# Editing a minibinder against a RelE/ParE family toxin

The target was a type II toxin-antitoxin system RelE/ParE family toxin from Bacillales.

Target sequence: MPEYKVKIRKPAAKYYEKLPAKLKNKVKDVINQLRENPYAIPNVKPLEGSEHDDFRIRIGSLRLLYRIQNNTLIIIVLDLGPRGDIYK

Starting minibinder: MSKKKKFEEEEEEIFGDLKFLISLLKKNKGDKSDVRFYVMLHINNYESLPYEDLSEKNREVLDILRRYQKDKNADFDKFLKKLEEVYKKY

The predicted pose of the binder on its target:
């Protein structure tokens, strides 16, 4: 079973670092699920109008935006933030 | 810009980001899960750069990071000291 490599944009990494441990654990759990199978995770919403395979998922009070690059098996975390702040 | 020059700029940026990684590791010393998460993310920045083509300093960094990830019982203080020594060396 192929495993995806996860990369993260620096602003998203800085936001993650400031989170309380409970929320950090939830984010890590989602990222690990994405690494194992990005298409098996529930409650994912694709971003309409994107020329890339971009998605968003709710993690408690947060939203995670990510991109799947299937040709290279890479997932890029594009943004992480409070709900409503990632894409208006 | 030549492909060789672009490659060198990319690996210089990754090496520079080691300062940020070291800062994160120090802040999160008591949380091994978080430490390993940050190490994984830095390793993945090398994904598009063949190991055999990396500079000596980036090969040293990547080897140290991979050894830490393979050893679930690795000594964090020794690991961090090695990273700091490589960063200072160059």
């Amino acid at each position: 079973m192929p495993e995806y490599k996860v990369k993260i944009r620096k602003p998203a990494a800085k936001y993650y670092e400031k989170l309380p441990a409970k929320l950090k654990n939830k984010v890590k759990d989602v990222i690990n699920q994405l690494r194992e199978n990005p298409y098996a995770i529930p409650n994912v919403k694709p971003l309409e109008g994107s020329e890339h395979d971009d998605f968003r998922i709710r993690i408690g009070s947060l939203r995670l935006l990510y991109r799947i690059q299937n040709n290279t098996l890479i997932i890029i975390v594009l943004d992480l933030g409070p709900r409503g702040d990632i894409y208006k | 810009m030549s492909k060789k020059k672009k490659f060198e700029e990319e690996e210089e940026e990754i090496f520079g980001d080691l300062k940020f990684l070291i800062s994160l590791l120090k802040k999160n010393k008591g949380d091994k899960s978080d430490v390993r998460f940050y190490v994984m993310l830095h390793i993945n920045n090398y994904e598009s750069l063949p190991y055999e083509d990396l500079s000596e300093k980036n090969r040293e960094v990547l080897d140290i990071l991979r050894r830490y990830q393979k050893d679930k019982n690795a000594d964090f203080d020794k690991f961090l000291k090695k990273l700091e020594e490589v960063y200072k060396k160059y």

All structures and outcomes described here were computed, and none was measured in an experiment.

## N45Q+S48T

With N45Q+S48T, the binder's predicted association with the target improved. The starting design could not be placed reliably on the target, so there were no earlier contacts to compare. In the binder's third helix, Gln45 made no lasting contact and Thr48 only grazed target Lys7, which hardly explained the gain. Both edits were carried forward.

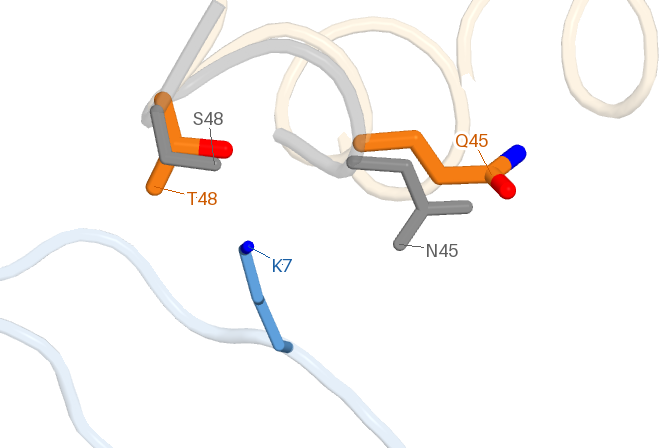
N45Q+S48T is shown near target Lys7, with old side chains in gray, new ones in orange and target residues in blue. Dashes in these pictures mark polar contacts in a single prediction; the text goes by what most predictions agree on, which may be fewer bonds.

## F15L+Q45T

The F15L+Q45T variant was predicted to bind the target far better. In a binder loop, Phe15 had found no stable partner. Leu15 nestled against target Ile8, Lys10 and Ala13, and its backbone hydrogen-bonded to that of Ile8. Binder Thr45 merely brushed target Lys7.

The binder shifted, its Glu47 ceasing to rest on target Lys5. Binder Ile14 now lay against target Lys7 and Ile8, and binder Glu13 paired backbones with target Lys10. Leucine may have fitted where the aromatic ring could not, letting the loop settle along the target's strand, although the two edits were not separated. Both were kept.

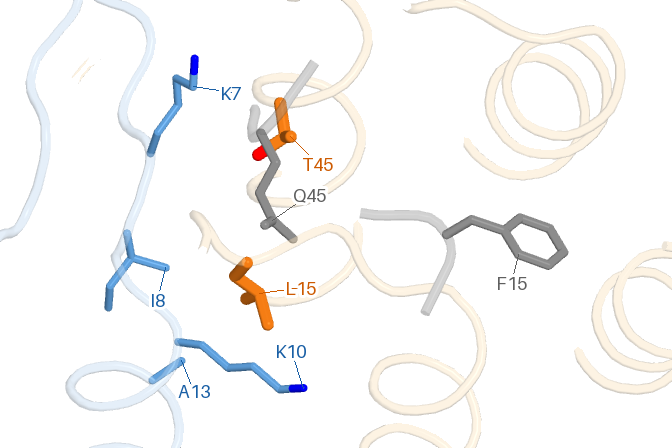
F15L+Q45T is shown with target Lys7, Ile8, Lys10 and Ala13, the old binder laid onto the new pose.

## E11Y+N44V

Against the target, the E11Y+N44V variant was predicted to perform far worse than the best design so far, and it had no dependable placement. Binder Glu11, in the first helix, had only skimmed target Arg9. Binder Asn44, in the third, had leaned on target Lys5 and hydrogen-bonded to the backbone of target Val6. Valine's side chain cannot make that bond, a plausible cost, though the bulky tyrosine may also have interfered. Neither edit was kept.

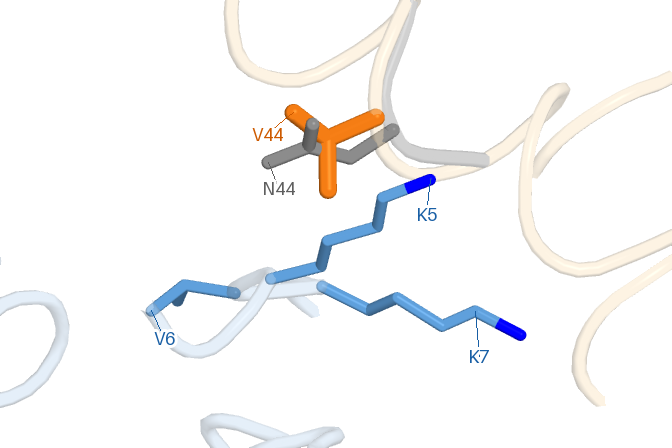
N44V is shown with target Lys5, Val6 and Lys7.

## L15F+S33D

With L15F+S33D, the modelled association deteriorated sharply. The binder moved, position 15 lost its hold on target Ile8, Lys10 and Ala13, and the contacts that binder Glu13 and Ile14 had gained were undone. Because Thr45 was still present, this reversal pointed toward Leu15 as the loop's anchor. The test was imperfect, however: binder Ser33 had hydrogen-bonded to target Lys28, which Asp33 scarcely reached despite its complementary charge. Both edits were dropped.

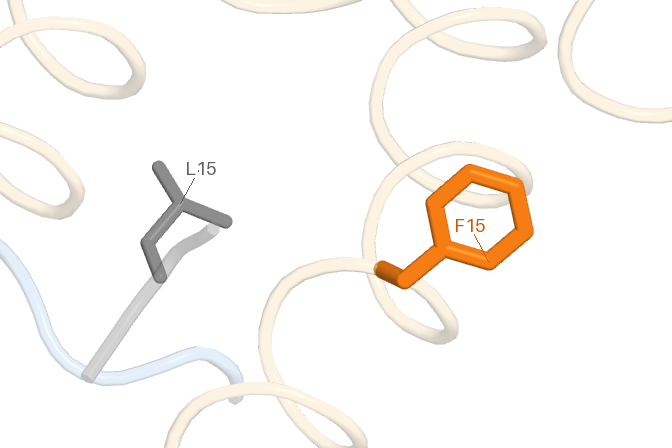
L15F is shown with the old binder laid onto the new pose and no target residue near enough to draw.

## H42M+N44D+F79L

The H42M+N44D+F79L variant was computed to bind the target far worse. Binder Asp44 preserved the hydrogen bond to target Val6 and added a salt bridge to target Arg35. Yet the binder shifted, separating its Glu13 from the backbone of target Lys10 and its Ile14 from target Lys7 and Ile8.

Binder positions 42 and 79 had no persistent target contact before or after, so any effect of theirs was presumably indirect, perhaps through the arrangement of the helices. An attractive new contact could evidently accompany a poorer interface overall. The variant was set aside.

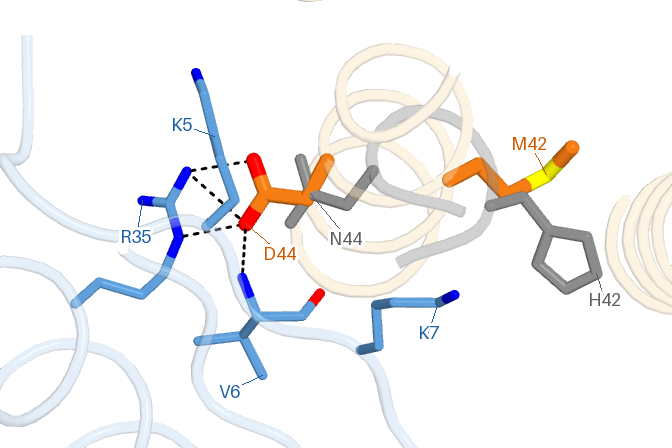
H42M+N44D is shown with target Lys5, Val6, Lys7 and Arg35.

## E11D+I14D

The E11D+I14D variant performed far worse in the prediction than the best design so far. Binder Ile14 had lain across target Lys7, Ile8 and Arg9, whereas Asp14 only grazed target Lys10. Binder Asp11 made no lasting contact, and binder Leu15 lost its backbone bond to target Ile8. Lysine and arginine have long nonpolar stems beneath their charged tips, which may explain why isoleucine suited this positive surface. Both edits were discarded.

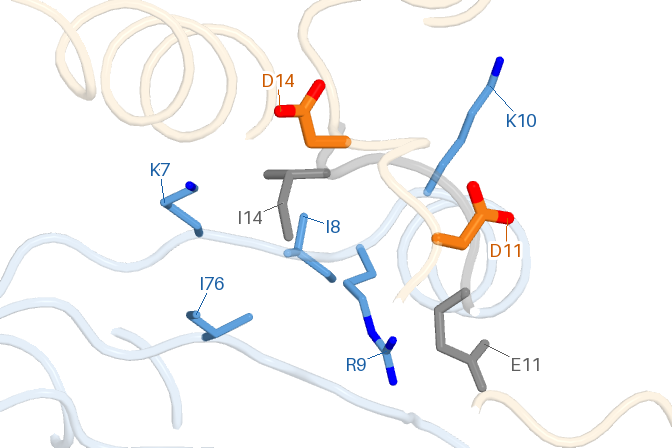
E11D+I14D is shown with target Lys7, Ile8, Arg9, Lys10 and Ile76.

## Y38F+N44M

With Y38F+N44M, the predicted association weakened greatly. Binder Phe38 stayed against target Tyr16 and also met target Glu17. Binder Met44 touched target Lys5, Val6 and Arg35 but lacked asparagine's hydrogen bond to the Val6 backbone. Packing was also lost between binder Asp34 and target Tyr16, and between binder Leu41 and target Val6. Nonpolar contact perhaps made a poor substitute for a bond to an exposed backbone group, though removing the tyrosine hydroxyl could have contributed. Neither edit was retained.

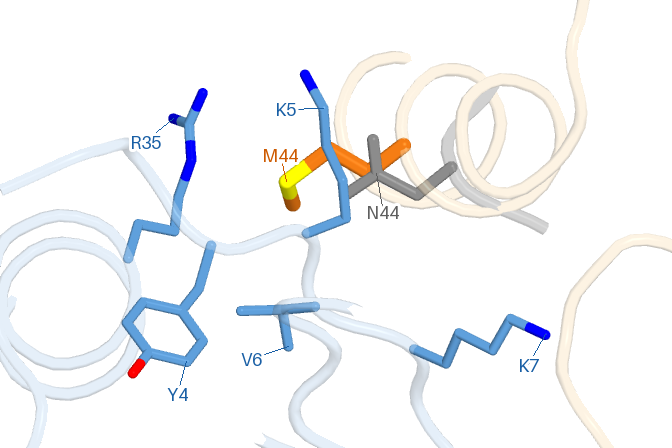
N44M is shown with target Tyr4, Lys5, Val6, Lys7 and Arg35.

## F7I+T48I

The F7I+T48I variant was expected to bind the target worse. In the best design so far, binder Thr48 sat against target Lys5, Lys7 and Ile74 and hydrogen-bonded to Lys7. Ile48, larger and without a hydroxyl, kept only a faint touch on Lys7, suggesting that the site preferred a small polar residue. Binder position 7 also lost its marginal contact with target Arg67. The edits were left behind.

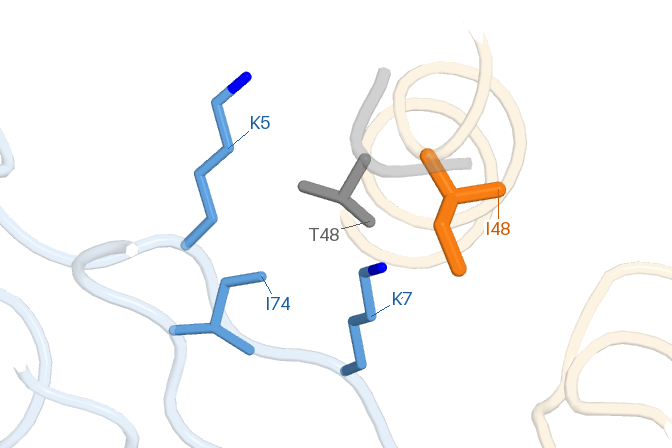
T48I is shown with target Lys5, Lys7 and Ile74.

## E12Y+E47L

Against the target, the modelled E12Y+E47L variant fared far worse than the best design so far, and where it sat became uncertain. Binder Glu47 had formed a salt bridge with target Lys5, which leucine cannot supply. Binder Glu12 had no regular partner, so the missing bridge was the more visible explanation, but an effect of Tyr12 could not be excluded. Both edits were rejected.

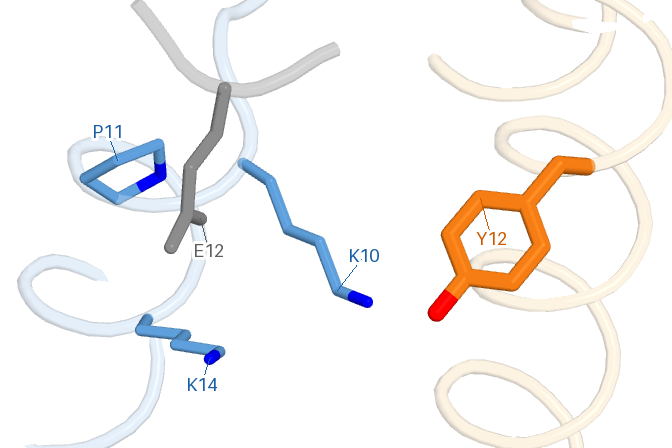
E12Y is shown with target Lys10, Pro11 and Lys14, the variant laid onto the earlier design's pose.

## L15P+M40L

With L15P+M40L, the computed association deteriorated severely, leaving no reliable binding arrangement. Binder Leu15 had engaged target Ile8 through both side chain and backbone, while binder Met40 had only brushed target Val6. Proline lacks a backbone amide hydrogen and restricts the chain's shape, so it probably disrupted the loop's pairing with the strand. Neither edit went forward.

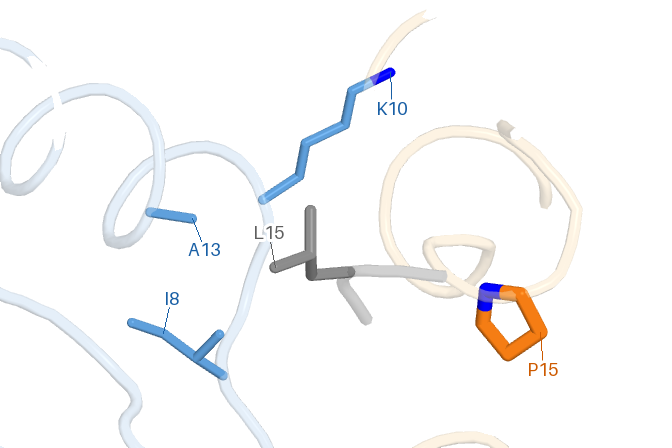
L15P is shown with target Ile8, Lys10 and Ala13, the variant laid onto the earlier design's pose.

## N28S+Y38L

The N28S+Y38L variant was predicted to bind the target far worse. In the binder's second helix, Asn28 had hydrogen-bonded to target Lys24, which the shorter serine hardly reached. Binder Leu38 still met target Tyr16, but without an aromatic face. Elsewhere, binder Asp34 lost its salt bridge to target Lys28, and binder Leu15 and Thr48 lost packing against target Ala13 and Lys7, respectively. The smaller side chains may have unsettled the wider interface, and they were not adopted.

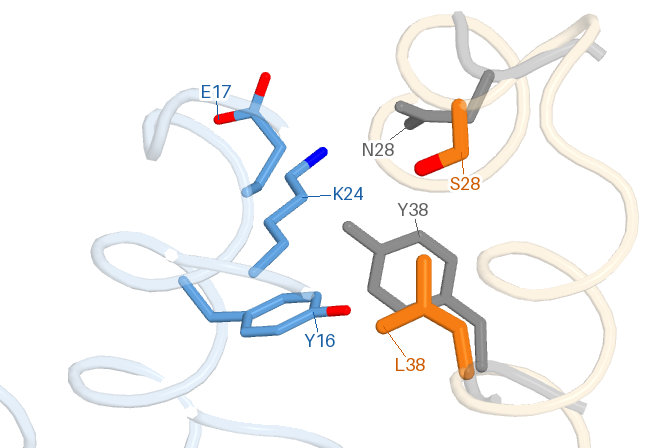
N28S+Y38L is shown with target Tyr16, Glu17 and Lys24.

## Y38K+M40N+N44D

The predicted performance of Y38K+M40N+N44D fell below that of the best design so far. Binder Lys38 exchanged packing on target Tyr16 for a salt bridge with target Glu17. Binder Asp44 again bridged to target Arg35, which binder Asn40 lightly touched. Meanwhile, binder Glu13 lost its backbone bond to target Lys10, and binder Ile14 left target Lys7 and Arg9. The added charge pairs apparently failed to offset these losses, and the variant was dropped.

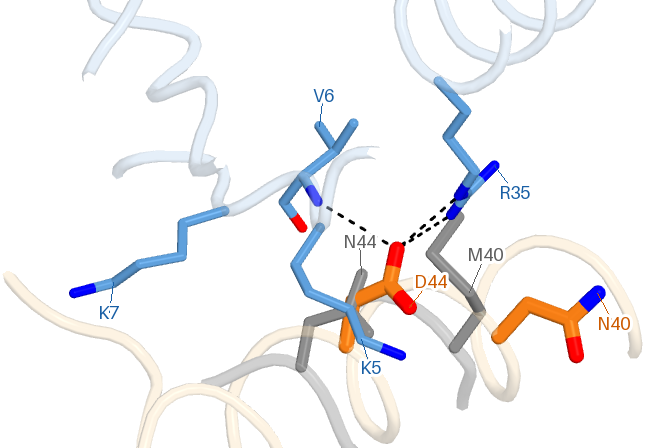
M40N+N44D is shown with target Lys5, Val6, Lys7 and Arg35.

## L15A+L24F

With L15A+L24F, the modelled association became much weaker. Binder Phe24 rested on target Glu17, as leucine had. Binder Ala15, however, lost both the packing around target Ile8 and the backbone bond to it, while binder Thr48 lost its hydrogen bond to target Lys7. Alanine is capable of the same backbone bonding as leucine, so leucine's side chain had probably been holding the backbone in position. Neither edit was kept.

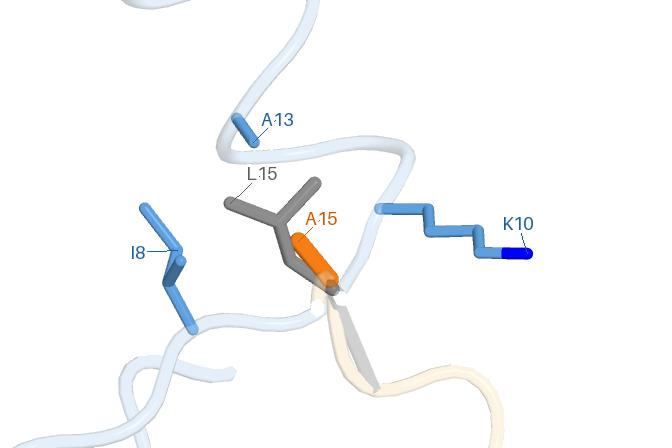
L15A is shown with target Ile8, Lys10 and Ala13.

## E13I+S33D

The E13I+S33D variant was computed to bind the target far worse and could not be positioned with confidence. Binder Glu13 had bonded to target Lys10 through its backbone, and isoleucine, which branches close to the backbone, might have altered the loop's shape. Replacing binder Ser33 also removed a hydrogen-bond partner for target Lys28. S33D had now appeared in two poor variants but never alone, leaving its share uncertain. Both edits were discarded.

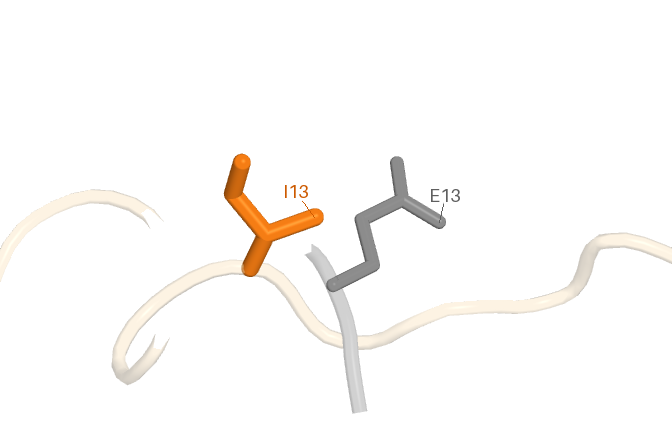
E13I is shown with no target residue near enough to draw.

## F20D+L24H+D34N

Against the target, F20D+L24H+D34N was predicted to perform far worse than the best design so far. Binder Asp34 had formed salt bridges with target Lys24 and Lys28, whereas neutral Asn34 kept only the hydrogen bond to target Tyr16. Binder Asp20 traded phenylalanine's packing on target Lys10 and Lys14 for a salt bridge to Lys14, and binder His24 remained against target Glu17.

The binder also shifted, pulling its Leu15 off target Ile8. Lost charge at position 34 and lost bulk at position 20 were both credible causes. None of the edits was retained.

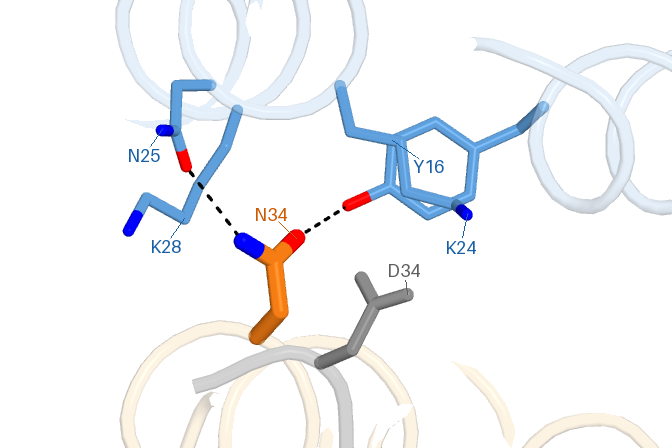
D34N is shown with target Tyr16, Lys24, Asn25 and Lys28.

## N44D+V61A+F79L

With N44D+V61A+F79L, the predicted association improved. Binder Asp44 kept asparagine's contact with target Lys5 and its hydrogen bond to the target Val6 backbone, while adding packing on Val6 and a salt bridge to target Arg35. Binder Leu41 slipped off Val6, but the loop stayed engaged. Binder Ala61 and Leu79, in the fourth and fifth helices, had no sustained target contact.

The salt bridge was a plausible benefit, yet it had also formed in two losing variants, both with loosened loops. One of those differed from this variant only in carrying H42M instead of V61A, so the result depended on residues outside the interface too. All three edits were kept.

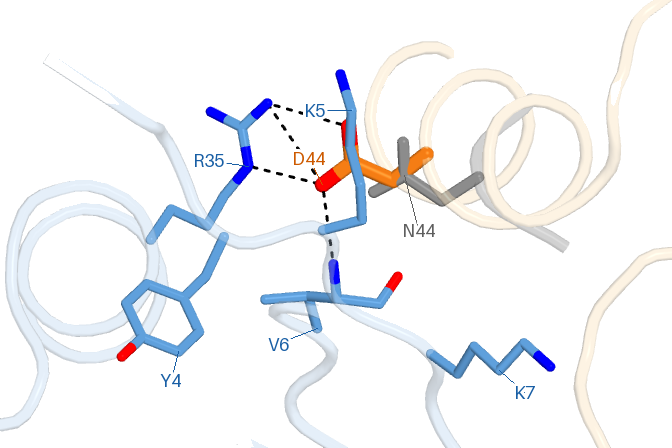
N44D is shown with target Tyr4, Lys5, Val6, Lys7 and Arg35.

## The resulting design

This last variant was the best overall. It carried F15L+N44D+N45T+S48T+V61A+F79L relative to the start and was predicted to bind far better, with a confidently modelled interface.

Final sequence: MSKKKKFEEEEEEILGDLKFLISLLKKNKGDKSDVRFYVMLHIDTYETLPYEDLSEKNREALDILRRYQKDKNADFDKLLKKLEEVYKKY

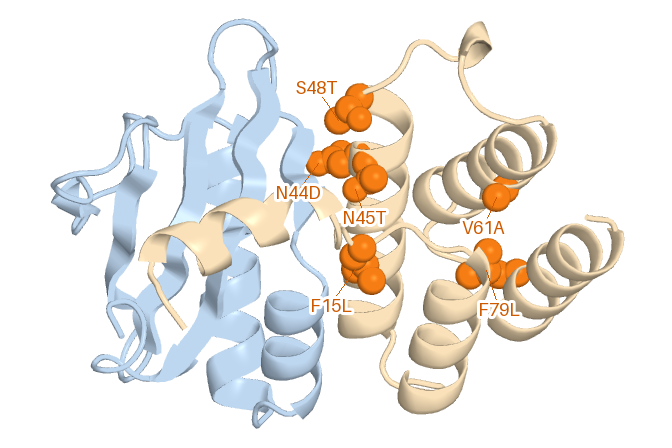
The whole final complex is shown with the target in pale blue, the binder in pale orange and side chains that differ from the start as orange spheres.

## What this target wants from a binder

The predictions favored a binder loop lying along target Lys7 to Lys10, with backbone hydrogen bonds from binder positions 13 and 15 and aliphatic side chains at Ile14 and Leu15. Variants with phenylalanine, alanine or proline at 15, aspartate at 14 or isoleucine at 13 all fared poorly, although each carried another edit.

Against the target's helices, the favored binder offered Ser33 to target Lys28 and a negative Asp34 to target Tyr16, Lys24 and Lys28. Aromatic binder residues supplied packing: Phe20 on target Lys14, Tyr38 on target Tyr16, and Phe37, never edited, on target Tyr16, Lys28 and Ile31.

Further along the binder's third helix, the predictions preferred a short polar residue at 44 that could bond to the target Val6 backbone, with aspartate also reaching target Arg35. They likewise favored an acidic residue at binder position 47 for target Lys5, and a small threonine at 48 beside target Lys7 and Ile74. They argued against hydrophobic replacements at these three positions, and against gaining salt bridges at the expense of the loop's fit along the target's strand.